Designing a minibinder against a BrnT family toxin

How can a small protein grip a surface where nonpolar side chains, charges and exposed backbone lie side by side? This site on a BrnT family toxin from Alphaproteobacteria, comprising a helix, the following loop and nearby strands, posed that problem. Covering nonpolar atoms is generally favorable, but polar groups that lose their water need new partners.

Target sequence: MKIAFDPAKDASNIAKHGLSLGGFHGFDTDVVAIVDDRFDYGETRFQARGRINGIGYCVIYVETDEGVRVISVRRAHDKEMRRYE

Starting minibinder, 94 residues: MIYYNDEYIVFSAFYKEDGKYYKYSIIFDLDGKLIEEDVREIDEEDVEFLKKQFKKLKNVHAPFYEIKKKDVKKLKEKAKEAVKNGDYRDIIIQ

Here is the predicted structure of the unmutated complex.
């Protein structure tokens, strides 16, 4: 699986959430992906929530031929995580 | 916070209003083009998380600012001028 990202989205994610998209290498556990249909992005985006070293995150991504392109990564607190675990 | 690399320059600060925390951020490219400007409410716990993240991220050169809401316009004007002049490494935000 190849994980890619747009540098502009990386700068935005750092500004918004304090996390580099380049630092995401996958969750520690299997997760369920949900289509992100909050807006028409011109592409199919997915959201997935999972844990990395016990800390919950929500990742927005697009599937590519070689893996995924990460759009955003943010902290997902335990209340949010329970709704999806 | 001041973050920059070979493509983008980010300025970010926290402020408190009516008992709630907010995070302001603004992003320029190296030519001074405004890429993004954002304000969002954040929890106090997220303020502490962001402080820690900004201290350890590569290319963060000033990891924490807390300002008053009335100073957001001042931050924006200082940021624009610093990008125009190439002086963003030396910005001091009160």
């Amino acid at each position: 699986m190849k994980i890619a990202f747009d540098p502009a989205k990386d700068a935005s994610n750092i500004a918004k959430h304090g996390l580099s998209l380049g630092g995401f290498h996958g969750f520690d556990t299997d997760v369920v992906a949900i289509v992100d249909d909050r807006f028409d992005y011109g592409e199919t985006r997915f959201q997935a929530r999972g844990r990395i070293n016990g800390i919950g995150y929500c990742v927005i991504y697009v599937e590519t031929d070689e893996g995924v392109r990460v759009i955003s990564v943010r902290r997902a607190h335990d209340k949010e995580m329970r709704r999806y675990e | 916070m001041i973050y920059y690399n070979d493509e983008y320059i980010v300025f970010s600060a926290f402020y408190k209003e009516d008992g709630k925390y907010y995070k302001y951020s603004i992003i320029f490219d190296l030519d001074g083009k405004l890429i993004e400007e954002d304000v969002r409410e954040i929890d106090e716990e997220d303020v502490e998380f962001l402080k820690k993240q900004f201290k350890k991220l590569k290319n963060v050169h000033a990891p924490f600012y807390e300002i008053k809401k009335k100073d957001v316009k001042k931050l924006k004007e200082k940021a624009k001028e610093a990008v125009k002049n190439g002086d963003y490494r030396d910005i001091i935000i009160q």

All structures and outcomes here were computed by evaluating predicted interfaces, and none was measured. Each candidate was made from the incumbent, the best design up to that point. Residues belong to the binder unless marked as the target's.

Candidate 1. E7V and L57M changed loop residues that rested on target P7 and I14, respectively. Predicted binding was essentially unchanged, and the starting design stayed. V7 only grazed target P7, M57 reached target I14 and L19, and L50 left target H17. Small gains and losses may have cancelled.

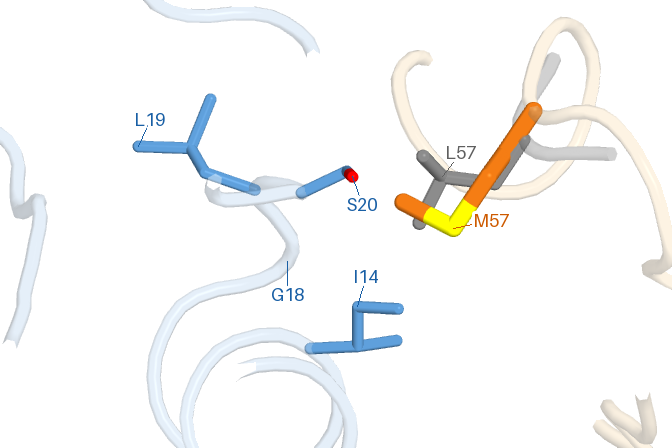
L57M beside target I14, G18, L19 and S20, with the old side chain gray, the new one orange and target residues blue. Dashes in these pictures mark polar contacts in a single prediction; the text counts only contacts that most of the models share.

Candidate 2. D38Y replaced a fourth-strand residue that brushed target K16, and D46P a first-helix residue hydrogen-bonded to target H77. Predicted binding became much weaker, with no reliable pose. Proline cannot make that bond and may have disturbed the helix, though the tyrosine could also have contributed.

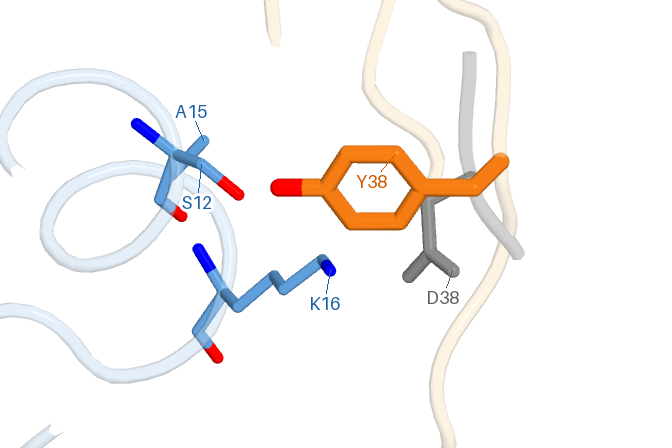
D38Y laid onto the earlier pose, near target S12, A15 and K16.

Candidate 3. E7T altered the loop contact with target P7, while F49H replaced a first-helix ring lying against target L19. The pair gave weaker predicted binding and could not be placed with confidence. The more polar histidine may have been a poor partner for leucine.

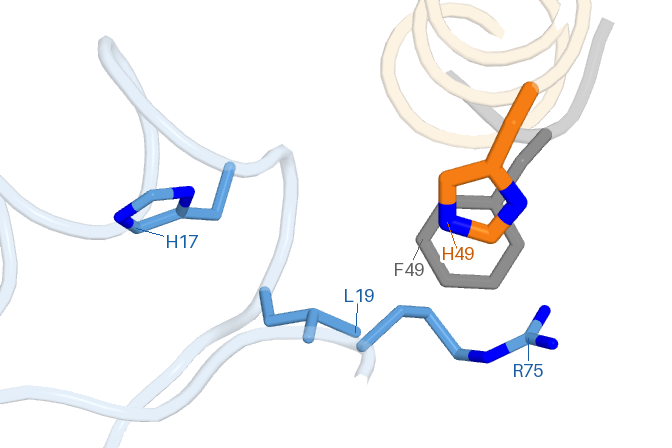
F49H with target H17, L19 and R75.

Candidate 4. D38W and D46E replaced the aspartates that skimmed target K16 and bonded to target H77. Binding was predicted to be much weaker, and the pose was uncertain. Glutamate preserved the charge, so its extra length, the tryptophan's bulk, or both were plausible causes.

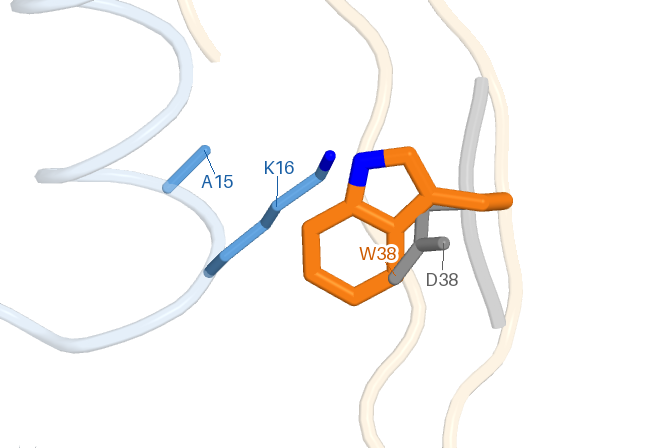
D38W overlaid on the earlier pose beside target A15 and K16.

Candidate 5. K23R exchanged a third-strand lysine that hydrogen-bonded to the backbone of target A15 and leaned on target K16. Predicted binding grew stronger, making this the incumbent. R23 lay against both residues and bonded to the backbone of target K16, while R40 lost its packing there. Arginine's longer reach and multiple donors probably suited the exposed carbonyls near the target helix's end.

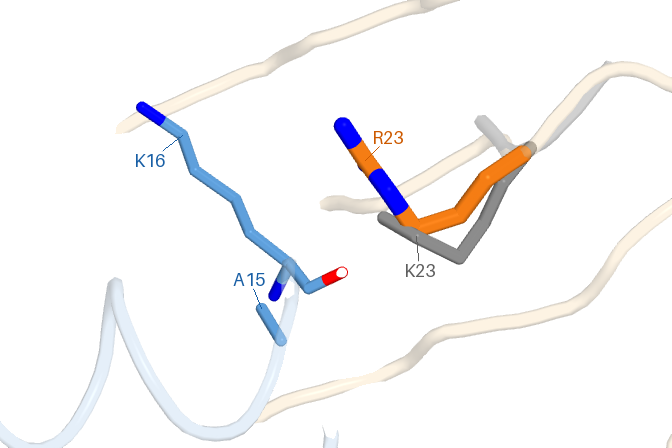
K23R with target A15 and K16.

Candidate 6. I27V shortened a third-strand residue touching target A11, S12 and A15, and L75F changed a second-helix residue with no steady target contact. The result was stronger predicted binding, and both swaps were kept. V27 touched only target A11, and F75 still had no steady partner. Elsewhere, M1 met target I14, Y3 bonded to target D10 and N5 to the backbone of target P7, while R23, E45 and L50 lost some packing. The smaller valine may have let the sheet settle differently, but neither swap was tested alone.

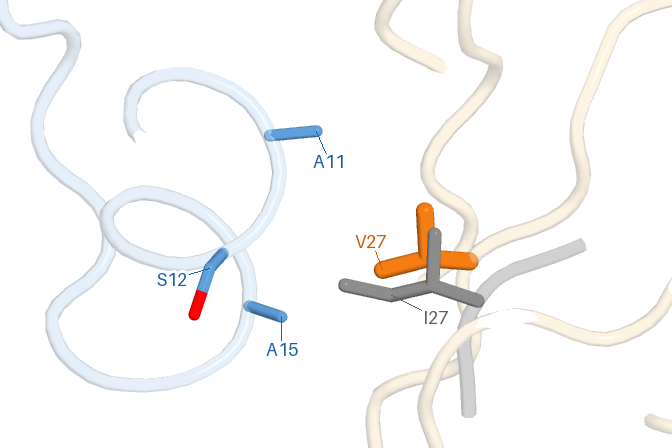
I27V facing target A11, S12 and A15.

Candidate 7. L50I moved the branch point of a first-helix side chain resting on target G18. Predicted binding was much weaker. I50 met target H17 instead, and despite new packing elsewhere, Y3 and N5 lost their hydrogen bonds. Branching nearer the backbone may have shifted how the binder sat.

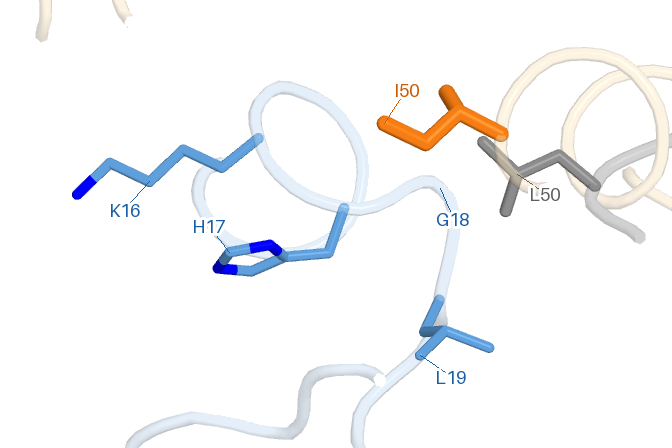
L50I among target K16, H17, G18 and L19.

Candidate 8. Y3W replaced a first-strand tyrosine that bonded to target D10 and touched target D10 and I14; D38I replaced an aspartate just reaching target A15 and K16. With stronger predicted binding, this became the incumbent. W3 covered target D10, A11 and I14, I38 met target A15, and R40 gained a hydrogen bond to target H17. Added nonpolar contact apparently outweighed the bonds to target D10 lost at positions 3 and 5, though the swaps' shares could not be separated.

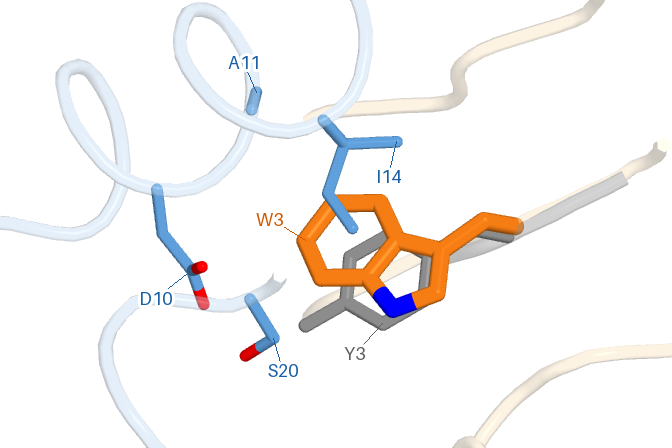
Y3W with target D10, A11, I14 and S20.

Candidate 9. N5S shortened the loop residue bonded to the backbone of target P7. This alone made predicted binding much weaker. S5 found no steady contact, and both the E36 salt bridge to target K16 and the R40 bond to target H17 disappeared. Serine was probably too short for a bond that helped position the binder.

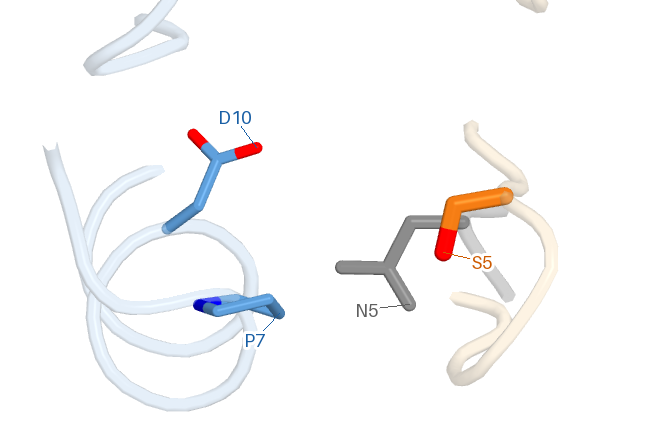
N5S near target P7 and D10.

Candidate 10. S12I changed the binder's second-strand serine, which had no steady target contact, and L50I changed the leucine on target G18. Predicted binding came out weaker. I12 reached target I14 and I50 stayed on target G18, but M1 lost its contact, and R23 traded backbone bonds at target I14 and A15 for bonding at target K16. As in candidate 7, isoleucine at position 50 may have unsettled distant contacts.

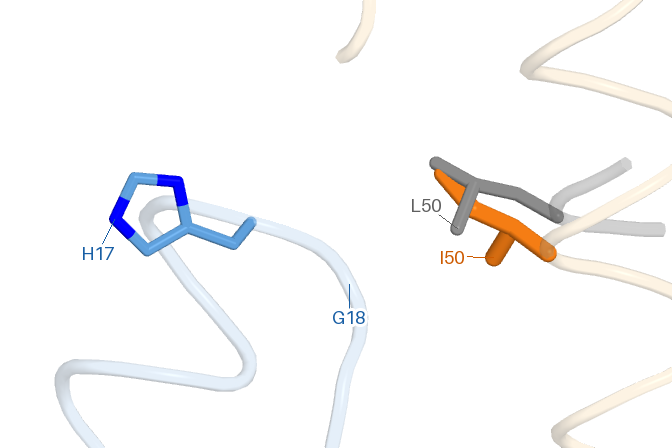
L50I beside target H17 and G18.

Candidate 11. F49Y added a hydroxyl to a ring now nestled among target L19, I55, Y57 and R75, while L57V shortened a loop residue skimming target I14, G18 and S20. Much weaker binding was predicted, without a dependable pose. Burying the hydroxyl may have been costly, although the valine's part was unknown.

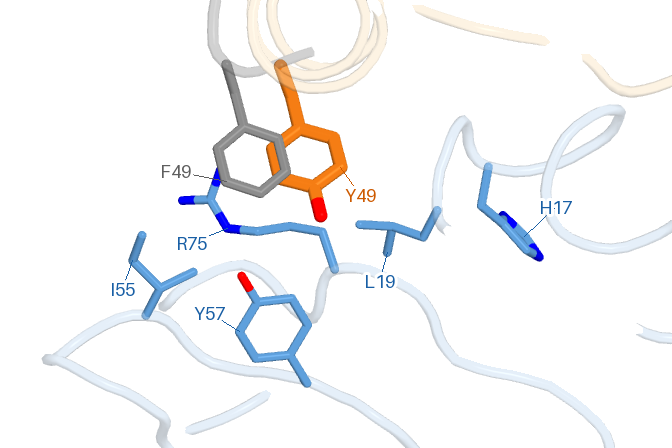
F49Y amid target H17, L19, I55, Y57 and R75.

Candidate 12. N5L and E7Y changed the loop residues that respectively bonded to and rested against target P7. Predicted binding turned much weaker, and no convincing arrangement emerged. Leucine's side chain cannot hydrogen-bond, which fitted the reading of N5S, but tyrosine's bulk might also have mattered.

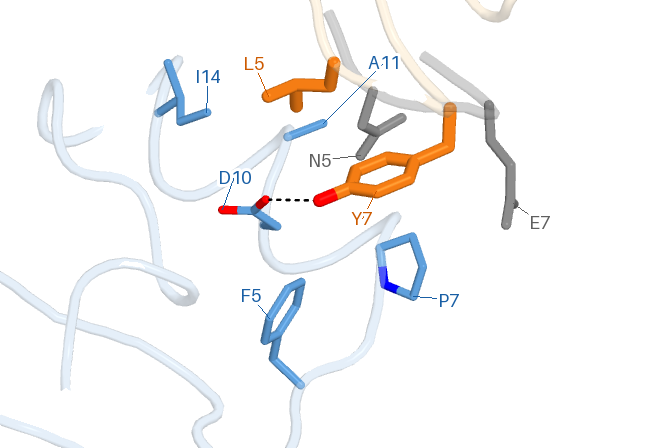
N5L and E7Y with target F5, P7, D10, A11 and I14.

Candidate 13. W3K removed the ring covering target D10, A11 and I14, and E36A removed a fourth-strand carboxylate that hydrogen-bonded to target S12 and paired with target K16. Together they left predicted binding much weaker and the pose unresolved. Giving up both nonpolar cover and a salt bridge was probably too costly.

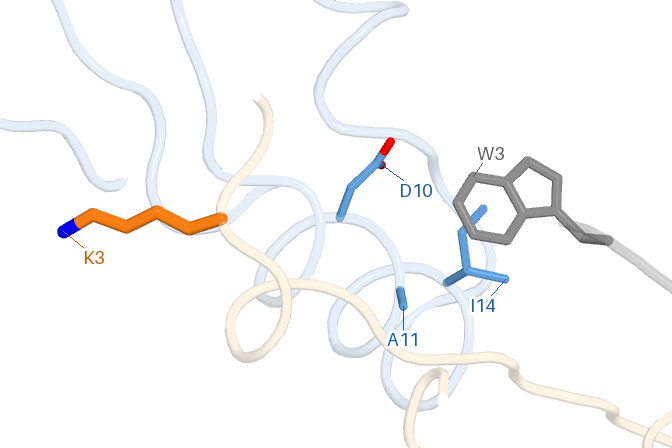
W3K laid onto the earlier pose against target D10, A11 and I14.

Candidate 14. V10F enlarged a second-strand residue touching target A11, I14 and A15; R40T shortened a fourth-strand arginine bonded to target H17 and the backbone of target K16. Predicted binding was far weaker. F10 kept the same neighbors, T40 only grazed target A15 and K16, and the N5 bond and E36 salt bridge vanished. Lost reach at position 40, crowding at position 10, or both could explain this.

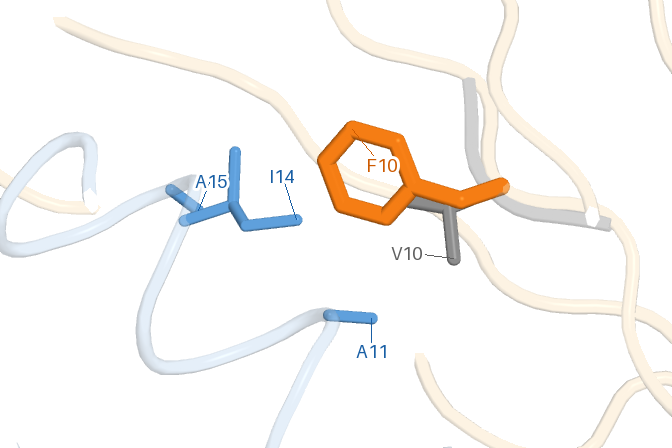
V10F near target A11, I14 and A15, with the old binder laid onto the new pose.

Candidate 15. F54W enlarged a first-helix ring lying on target G18. Predicted binding held about level, so the incumbent remained. W54 hydrogen-bonded to that glycine's backbone, and R23 and L50 gained contacts, but V10 left target A15 and R40 lost its bond to target H17. These exchanges seemingly balanced.

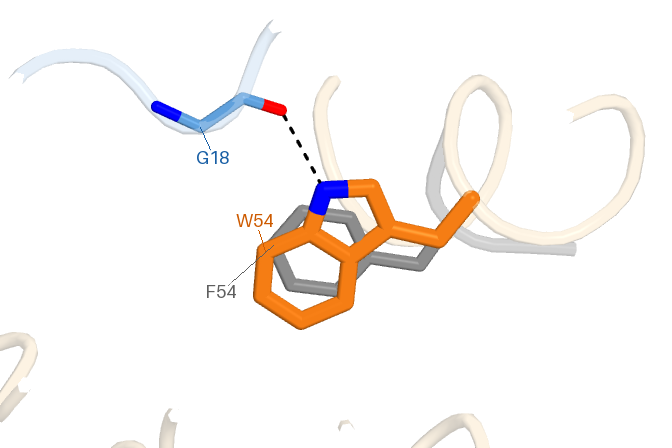
F54W beside target G18.

Candidate 16. R23T replaced the arginine bonded to the backbone of target I14 and A15, and R40Y the one bonded to target K16 and H17. The prediction was much weaker binding. T23 had no steady contact, Y40 touched target K16 and H17 without hydrogen bonds, and N5 lost its bond too. Packing apparently could not substitute for the arginines' long donor side chains.

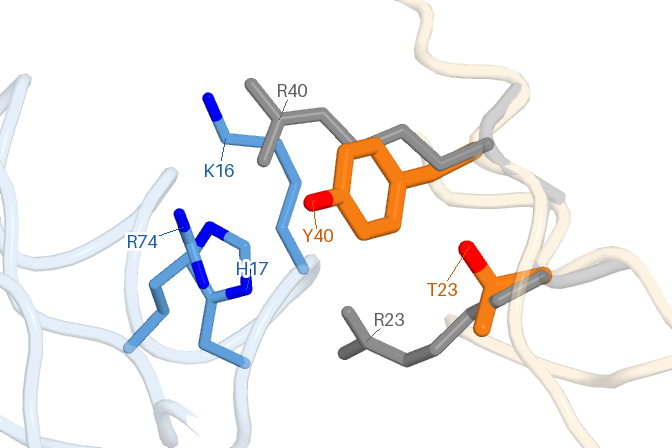
R40Y and R23T near target K16, H17 and R74, with the old binder overlaid on the new pose.

Candidate 17. R23F removed the same backbone-bonding arginine, while D46L removed an aspartate that paired with target R75 and bonded to target H77. Predicted binding ended up much weaker, with no trustworthy pose. The nonpolar replacements probably left polar target groups without partners.

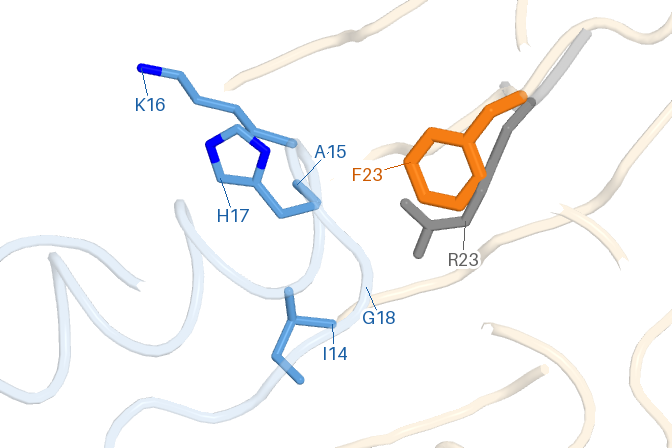
R23F laid onto the earlier pose along target I14 through G18.

Candidate 18. F49M put a flexible chain in place of the ring among target L19, I55, Y57 and R75. Binding was predicted to be far weaker. M49 merely brushed target R75, and N5, E36 and R40 each lost a polar interaction. This single swap suggested that the ring both filled its patch and steadied the wider interface.

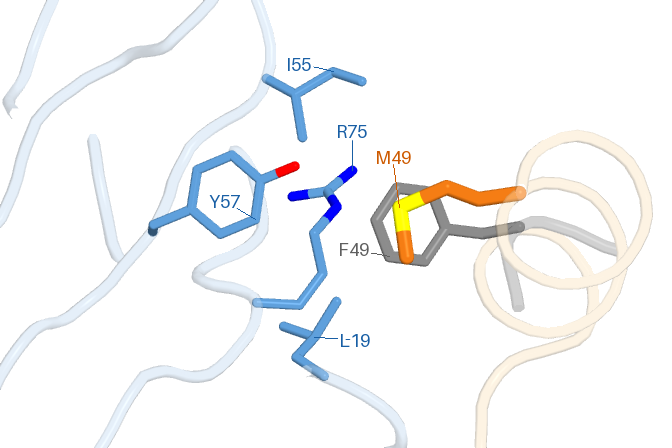
F49M with target L19, I55, Y57 and R75.

The best design was candidate 8, which carried Y3W, K23R, I27V, D38I and L75F. Its predicted binding was much stronger than the starting design's, and its interface was modelled with confidence.

Final sequence: MIWYNDEYIVFSAFYKEDGKYYRYSIVFDLDGKLIEEIVREIDEEDVEFLKKQFKKLKNVHAPFYEIKKKDVKKFKEKAKEAVKNGDYRDIIIQ

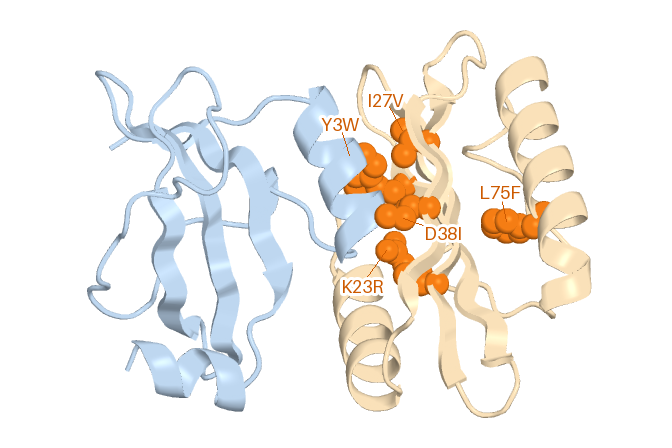
The final complex, with the target pale blue, the binder pale orange and side chains that differ from the start as orange spheres.

Along the target helix, the predictions favored nonpolar cover from the binder's sheet, with W3, Y8, V10 and I38 spread over target P7, A11, I14 and A15. W3 and I38 arrived together, as did V27 and F75, so each was supported only as part of a pair. On the binder's first helix, the predictions favored phenylalanine at position 49 against target L19, I55, Y57 and R75, and leucine at position 50 over target G18.

Around that packing, they favored polar side chains of suitable reach: N5 for the backbone of target P7, R23 and R40 for the end of the target helix, E36 for target S12 and K16, and D46 for target R75 and H77. Positions 7, 54 and 57 tolerated some change without predicted gain. The clearest swaps to avoid were N5S, F49M and L50I, each costly alone. Paired swaps also argued, less directly, against aromatic rings at position 38 and against removing the charged residues that hydrogen-bonded to the target.